What makes a minibinder better against a tautomerase-like domain

The residue to look at first on this site is an arginine near the end of a target helix, because the starting binder reached it in several ways at once: through a loop backbone, an acidic side chain and an aromatic ring. The target was a 4-oxalocrotonate tautomerase-like domain-containing protein from Pseudomonadota, and the binder was a 64-residue minibinder. All structures here are models, and every effect on binding comes from a computed score of the interface, not from an experiment. Whether any of these designs really binds is unknown.

Target sequence: MPIIRITVPEGTELSKKDIIRTEIKSAVLRTLAPKETKYDYVSVSEAHGVIGDGLPVVDVDLRPGREAERKKALVDAIARILFDALNVDSKDIYVLFRENVAENHYTGGSPLPEWKPASHLDSSDQ
Starting binder sequence: SSEEEEAEARREARENIRELEQNGWEEEFQAFLEAYLERNGVDYATDAEFNEIFEEWMEARAAQ

Structure prediction before any mutation:
Amino acid sequence: MPIIRITVPEGTELSKKDIIRTEIKSAVLRTLAPKETKYDYVSVSEAHGVIGDGLPVVDVDLRPGREAERKKALVDAIARILFDALNVDSKDIYVLFRENVAENHYTGGSPLPEWKPASHLDSSDQ
Amino acid sequence: SSEEEEAEARREARENIRELEQNGWEEEFQAFLEAYLERNGVDYATDAEFNEIFEEWMEARAAQ
Repeated sequence: MPIIRITVPEGTELSKKDIIRTEIKSAVLRTLAPKETKYDYVSVSEAHGVIGDGLPVVDVDLRPGREAERKKALVDAIARILFDALNVDSKDIYVLFRENVAENHYTGGSPLPEWKPASHLDSSDQ
Repeated sequence: SSEEEEAEARREARENIRELEQNGWEEEFQAFLEAYLERNGVDYATDAEFNEIFEEWMEARAAQ
């Protein structure tokens, strides 16, 4: 169950924050392939001031095991979404993946199982 | 243009996500999405593919 936190500049319109939340939710489902029931994996918050060379900043907390290709696909999706919503160049977007072992994630009072990719079934690979 | 097509796909994906949330269908659709990706031998989908998978799922749902 990945948790995505997007920090945007103070004063970002509510309609833009909703677009960001909803589109990043779709990107998470189609790239990171979460396997557990989730109501909302994505939150958008405003920050007062400047962080490093500016906002936005994206934090991704997840279990280990997602392939680099999945993470890259998510990073590229986030960059497109934030460019369209906030007019931010991809060079100015910071995305941090923080992997933590499955047993350190709890939902409903129980730890999560390990995340594993679906097996490739050969219809186009071979 | 391909930028316009991609932007339209993202807008459609927003609407599909809102529909999943409004009806409480996230778990059921996620299981279908994972089965689709496994069956087709891919690790992830584009926005356009996500929308196609959503439409296929809606059709399968309506046929039940």

That arginine is the target's Arg30. Around it lay a mixed surface, with acidic Asp18, Glu23, Glu67 and Asp84, basic Arg21, Lys25, Arg70 and Arg80, and greasy patches such as Leu29. The binder's helix 1 covered much of the charged part, helix 2 sat over the loop around Pro34 and Lys35, and the loop at 43 to 45 ran past Arg70 and Arg30. Each candidate below was compared with the reference, meaning the best design so far, and its changes were kept only if it replaced that reference.

The first candidate was Arg14 to Lys, in helix 1. In this variant, the predicted bond with the target was far weaker than in the reference, so Arg14 stayed. Arg14 had packed against the target's Ile19, Thr22 and Glu23 and paired its charge with Glu23. The variant's modelled placement was too uncertain to read new contacts from. Lysine keeps the positive charge, so the loss may reflect arginine's larger, flatter end group.

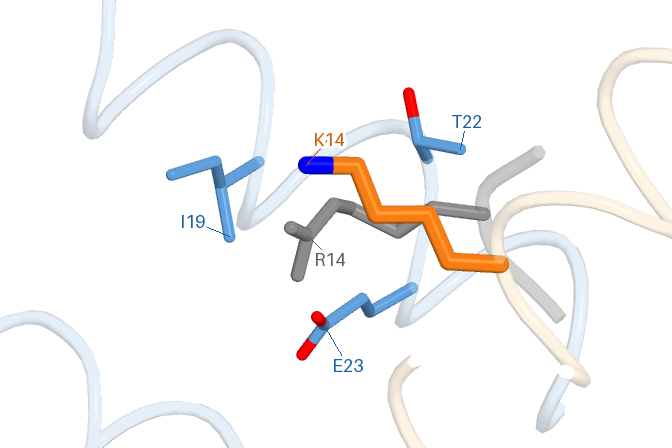
Arg14 to Lys on the binder, with the old side chain in gray, the new one in orange, and the target's Ile19, Thr22 and Glu23 in blue. These views use one predicted model apiece and draw its polar contacts as dashes; a bond that most other predictions lack is treated as absent in the text.

Next came Arg14 to Tyr, Tyr44 to Arg and Ala45 to Asp together. For this variant on the binder, predicted affinity decreased sharply relative to the reference, and none of the three was kept. Tyr44 had packed on the target's Thr31, Glu69 and Ala73, while the backbone of Ala45 had hydrogen-bonded to Arg30. Again the model gave no dependable new contacts. Losing the positive charge facing Glu23 is a likely contributor, but the three changes can't be separated.

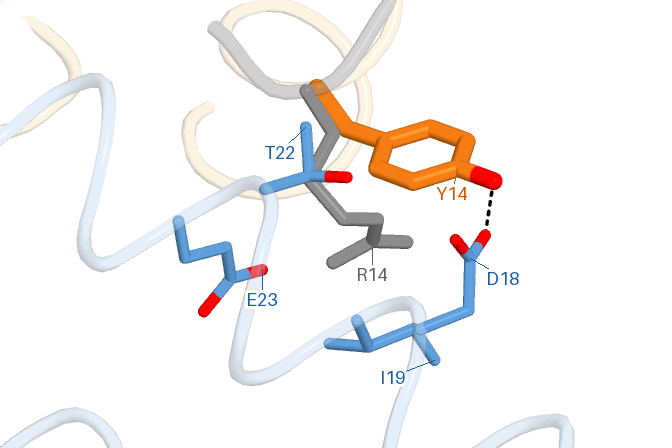
Arg14 to Tyr on the binder, beside the target's Asp18, Ile19, Thr22 and Glu23.

The next candidate was Glu38 to Asp, in helix 2. Its predicted binding strength seemed about level with the reference, which was left as it was. Glu38 had packed on the target's Ala118 and Ser119, and the shorter Asp38 kept only Ala118. Both side chains are acidic and no charge pair was involved, which may be why so little changed.

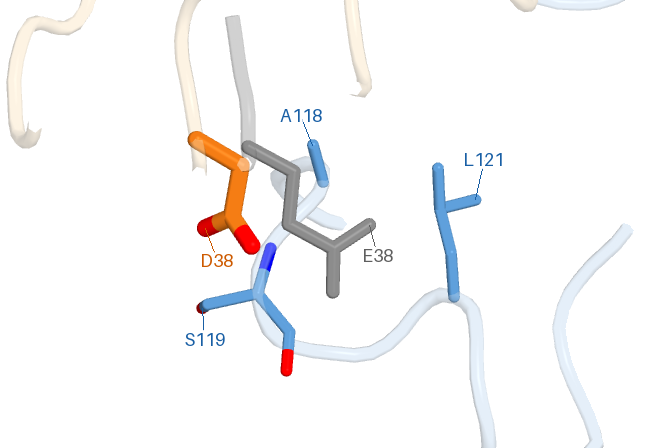
Glu38 to Asp on the binder, beside the target's Ala118, Ser119 and Leu121.

Then Ile17 to Met, Ala45 to Thr and Asp47 to Pro were tried together. These changes were expected to strengthen the complex with the target, and all three went into the new reference. Met17 kept Ile17's packing on Thr22, Lys25 and Ser26 and added Leu29. Thr45 kept its backbone-to-backbone hydrogen bond with Arg30. Asp47 had formed a salt bridge with Arg30, whereas Pro47 packed on it instead. Extra nonpolar contact may have outweighed the lost charge pair, though no single change can take the credit.

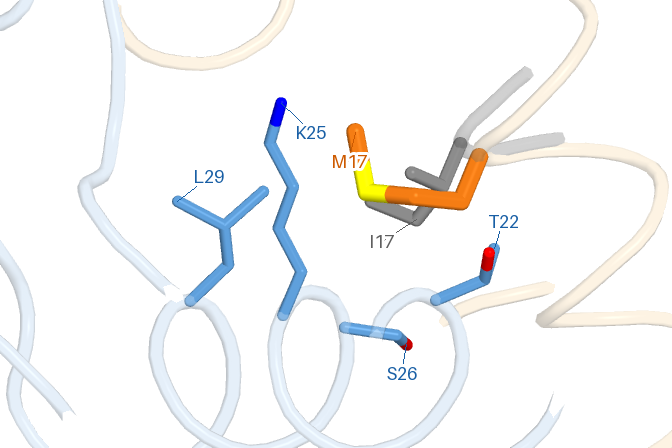
Ile17 to Met on the binder, beside the target's Thr22, Lys25, Ser26 and Leu29.

Arg10 to His, Glu21 to Ile and Glu38 to Asp followed as one candidate. In this variant, the bond with the target was predicted to be far weaker than in the reference, and nothing was kept. Arg10 had paired with the target's Glu23 and Asp84, and Glu21 with Arg21 and Lys25. No new contacts could be read with confidence. Since Glu38 to Asp alone had made little difference earlier, suspicion falls on the two lost charged residues, without separating them.

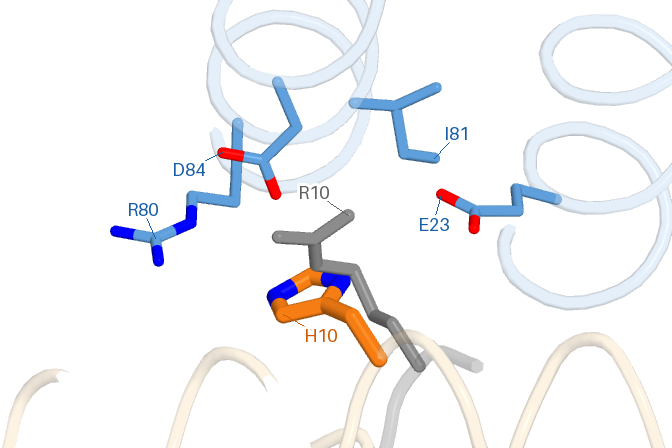
Arg10 to His on the binder, beside the target's Glu23, Arg80, Ile81 and Asp84.

Arg18 to Pro was tested alone, in the middle of helix 1. Predicted affinity for this variant decreased sharply relative to the reference, and Arg18 stayed. Arg18 had formed a salt bridge with the target's Asp18 and packed on Thr22; Pro18 made no steady contact, and Gln30 also lost its hydrogen bond to the backbone of Pro34. Proline removes the charge and tends to disturb helices, so either effect could be responsible.

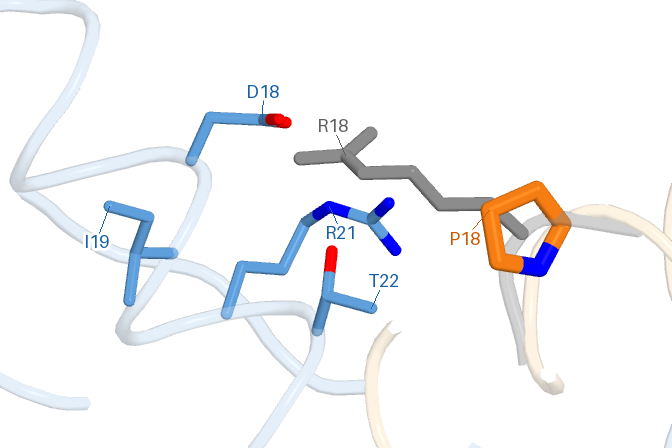
Arg18 to Pro on the binder, beside the target's Asp18, Ile19, Arg21 and Thr22.

Glu34 to Tyr changed a helix 2 residue above the target's loop. Predicted binding strength seemed lower than for the reference, so Glu34 remained. It had formed a salt bridge with Lys35. Tyr34 packed on Lys35 and Ala118 and hydrogen-bonded to the backbone of Lys116, while Glu21 lost its packing on Lys25. The new contacts alone would not suggest a loss; giving up the charge pair is one possible reason.

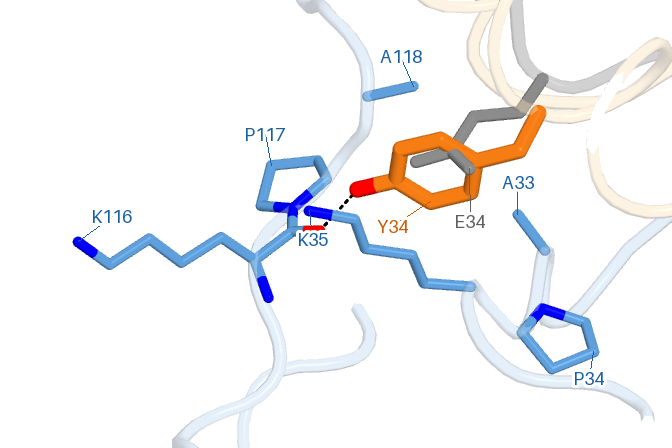
Glu34 to Tyr on the binder, beside the target's Ala33, Pro34, Lys35, Lys116, Pro117 and Ala118.

The next candidate paired Glu21 to Asp with Pro47 to Tyr. The two were expected to weaken the complex with the target greatly, and neither was kept. Asp21 held its salt bridge with Lys25 but lost the one with Arg21, perhaps because it is shorter. Tyr47 packed on Ala27 and Arg30 and hydrogen-bonded to the backbone of Glu23, so it gained contacts where Pro47 had touched only Arg30. Which change did the damage is unresolved.

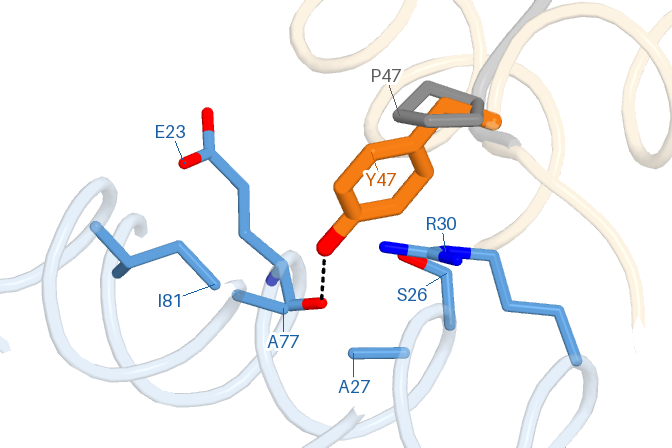
Pro47 to Tyr on the binder, beside the target's Glu23, Ser26, Ala27, Arg30, Ala77 and Ile81.

Arg10 to Ala, Ala13 to Asn and Arg18 to Met came next, all in helix 1. In this variant, the predicted bond with the target was much weaker than in the reference, which stood. Ala13 had made only slight contact with Ser26, but Arg10 and Arg18 had supplied salt bridges to Glu23, Asp84 and Asp18. The new contacts were too uncertain to describe. Removing two positive charges opposite acidic residues is a plausible cause, though the changes were not tested apart.

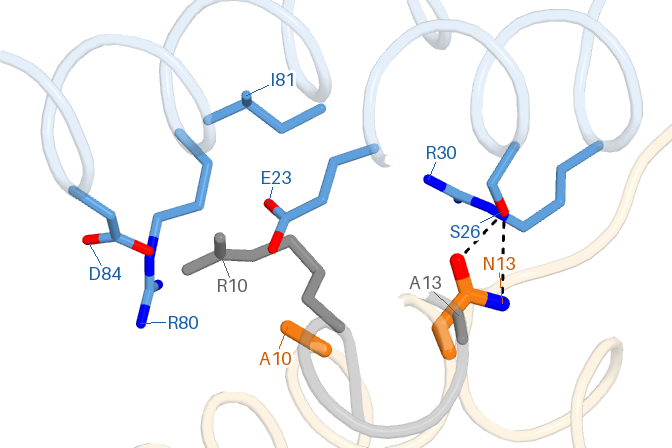
Arg10 to Ala and Ala13 to Asn on the binder, beside the target's Glu23, Ser26, Arg30, Arg80, Ile81 and Asp84.

Asp43 to Leu was a single change in the loop before helix 3. For this variant, predicted affinity increased greatly relative to the reference, and Leu43 was carried forward. Asp43 had paired with the target's Arg70 but also sat close to Glu67, a like charge. Leu43 packed on both residues and kept the backbone hydrogen bond to Arg70. Relief of the repulsion from Glu67, plus nonpolar packing, probably outweighed the lost salt bridge.

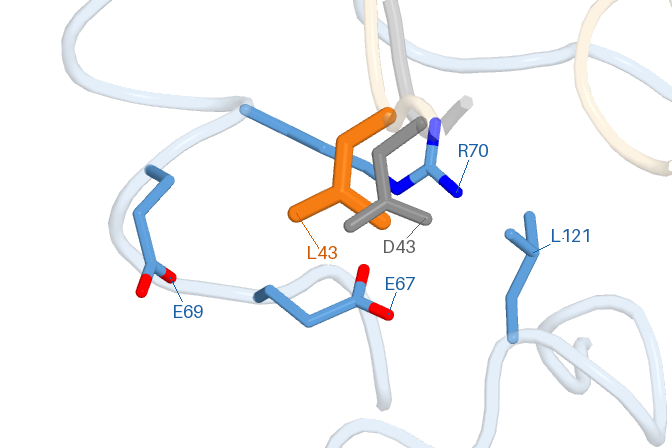
Asp43 to Leu on the binder, beside the target's Glu67, Glu69, Arg70 and Leu121.

Arg11 to Glu, Arg18 to Leu and Glu26 to Leu were then combined. Predicted binding strength seemed far lower than for the reference, and all three were dropped. Position 11 made only marginal contact with Glu23 before and after. Leu18 packed on Thr22 but lost the salt bridge with Asp18, and Leu26 packed on Thr37 but lost the one with Lys25. Two missing charge pairs may explain the drop, though Glu11 also put a negative charge near Glu23.

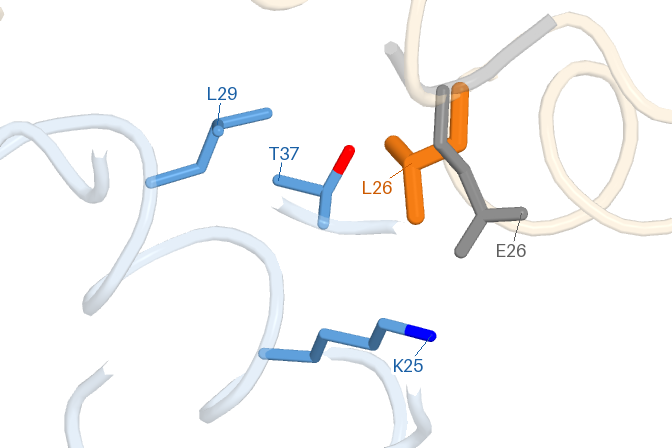
Glu26 to Leu on the binder, beside the target's Lys25, Leu29 and Thr37.

Glu6 to Leu, near the start of helix 1, was tried alone. It was expected to leave the complex with the target about unchanged, and Glu6 stayed. Glu6 had packed on Arg80 and formed a salt bridge with it; Leu6 kept only the packing. Arg10 gained packing on Glu23 and Arg80, which may have compensated.

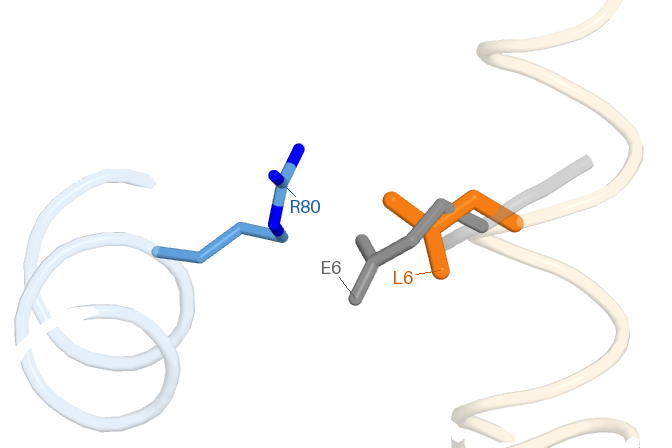
Glu6 to Leu on the binder, beside the target's Arg80.

Leu43 to Tyr and Thr45 to Asp were made together in the loop. In this variant, the bond with the target was predicted to be far weaker than in the reference, so Leu43 and Thr45 stayed. Tyr43 packed on Arg70 and Leu121 but lost Glu67 and the backbone hydrogen bond to Arg70. Asp45 kept one backbone hydrogen bond to Arg30 and lost the backbone-to-backbone one. Fewer backbone bonds fit the result, but the two changes remain entangled.

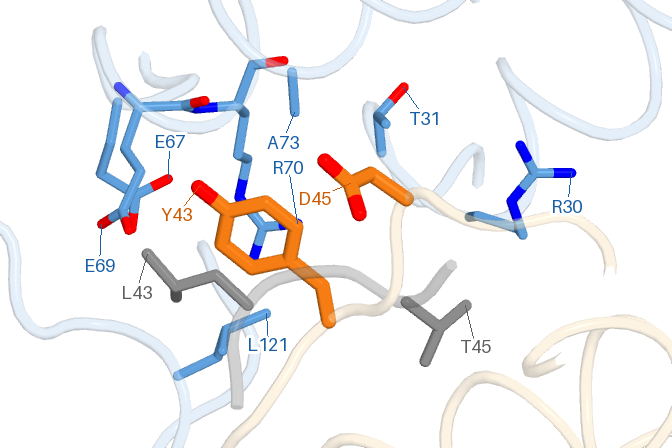
Leu43 to Tyr and Thr45 to Asp on the binder, beside the target's Arg30, Thr31, Glu67, Glu69, Arg70, Ala73 and Leu121.

Glu21 to Leu, Thr45 to Asn and Phe50 to Leu formed the next candidate. Predicted affinity for this variant decreased sharply relative to the reference, and none was kept. Glu21 had paired with Arg21 and Lys25, Thr45's backbone had bonded to Arg30, and Phe50 had packed on Arg30. No new contacts were reliable. Loss of the negative charge and the aromatic ring could both matter, in unknown proportion.

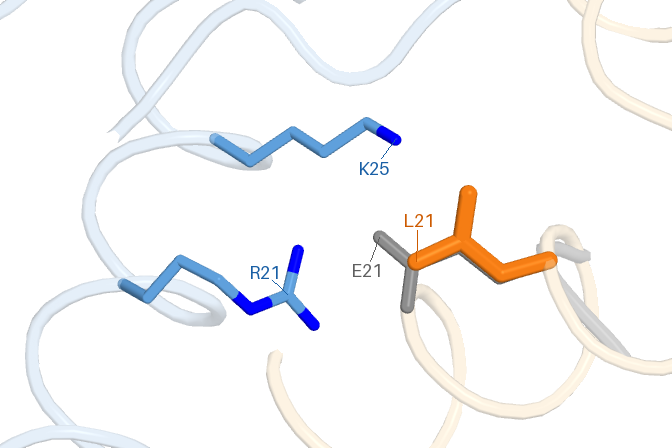
Glu21 to Leu on the binder, laid onto the earlier design's pose beside the target's Arg21 and Lys25.

Ala7 to Arg in helix 1 was paired with Glu34 to Asn in helix 2. Predicted binding strength seemed higher than for the reference, and both changes were carried forward. Ala7 had made only slight contact with Asp84, whereas Arg7 packed on it and formed a salt bridge. Glu34 had no steady contact in this reference; Asn34 packed on Ala33 and hydrogen-bonded to the backbone of Pro34. Opposite charges at Asp84 offer a simple reason, but the gain belongs to the pair.

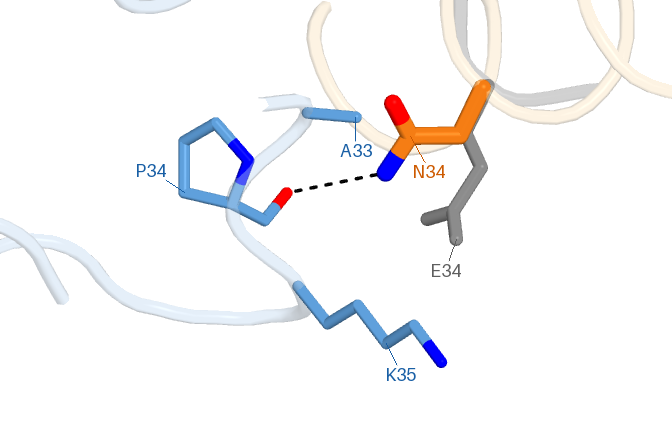
Glu34 to Asn on the binder, beside the target's Ala33, Pro34 and Lys35.

Arg11 to Gln was tested alone. It was expected to leave the complex with the target about unchanged, and Arg11 stayed. Both side chains made only marginal contact with Glu23, so there was little to lose.

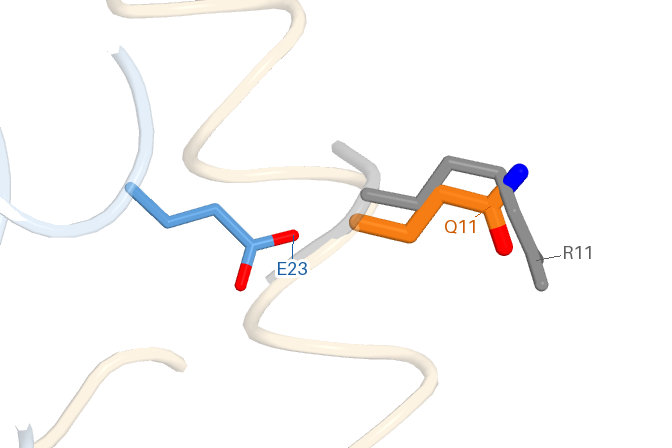
Arg11 to Gln on the binder, beside the target's Glu23.

Glu27 to Thr and Gln30 to Tyr were combined in helix 2. In this variant, the predicted bond with the target was weaker than in the reference, and neither was kept. Thr27 gained a hydrogen bond with Thr37, and Tyr30 packed on Leu29, Pro34 and Thr37. However, Gln30's hydrogen bond to the backbone of Leu29 disappeared, as did Leu33's packing on Arg30. Those losses may have counted for more, but the pair was not split.

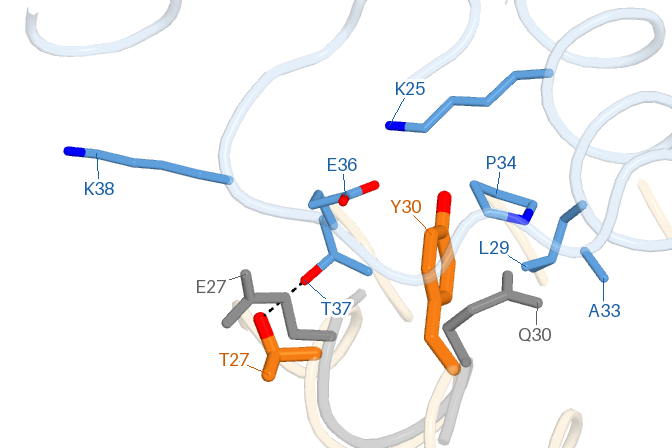
Gln30 to Tyr and Glu27 to Thr on the binder, beside the target's Lys25, Leu29, Ala33, Pro34, Glu36, Thr37 and Lys38.

That was the last candidate, so the overall best was the reference carrying Ala7 to Arg, Ile17 to Met, Glu34 to Asn, Asp43 to Leu, Ala45 to Thr and Asp47 to Pro. Its predicted binding was far stronger than that of the starting design.

Final binder sequence: SSEEEEREARREARENMRELEQNGWEEEFQAFLNAYLERNGVLYTTPAEFNEIFEEWMEARAAQ

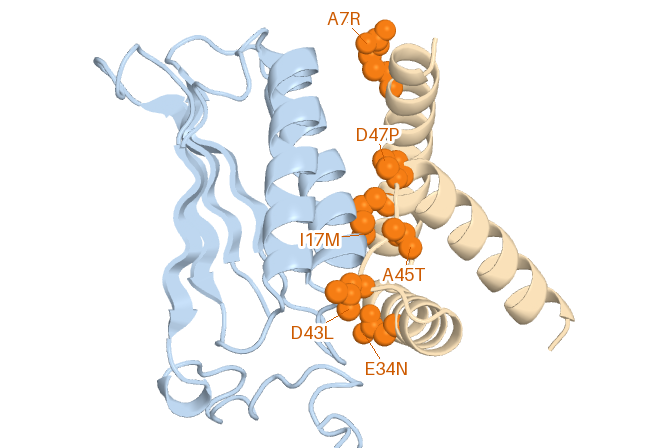
The whole final complex, with the target in pale blue, the binder in pale orange, and the side chains that differ from the start as orange spheres.

So what does this target want from a binder? The predictions favor a helix 1 whose charges mirror the target's. Arginine at 14 and 18 has the clearest support, facing Glu23 and Asp18, since a single change at each was costly. Arg10 and Glu21 look important too, but they were only ever replaced in combinations. Arg7 opposite Asp84 and Met17 near Leu29 arrived with gains they shared with other changes.

In the loop, position 43 favors a nonpolar leucine over an acid, because Glu67 is close by; tyrosine there did poorly, though alongside Asp45. The backbone bonds from position 45 to Arg30 seem worth protecting, and Pro47 and Phe50 pack on that same arginine, with less certain individual value. In helix 2, small polar Asn34 and Gln30 suit the backbone around Leu29 and Pro34, while tyrosine at either position was predicted to be worse, at 30 only in a pair. Positions 6, 11 and 38 tolerated the single changes tried. What the predictions advise against is removing charges that face an opposite charge, placing acids near Glu67, and assuming that a bulkier side chain with more contacts will raise the predicted affinity.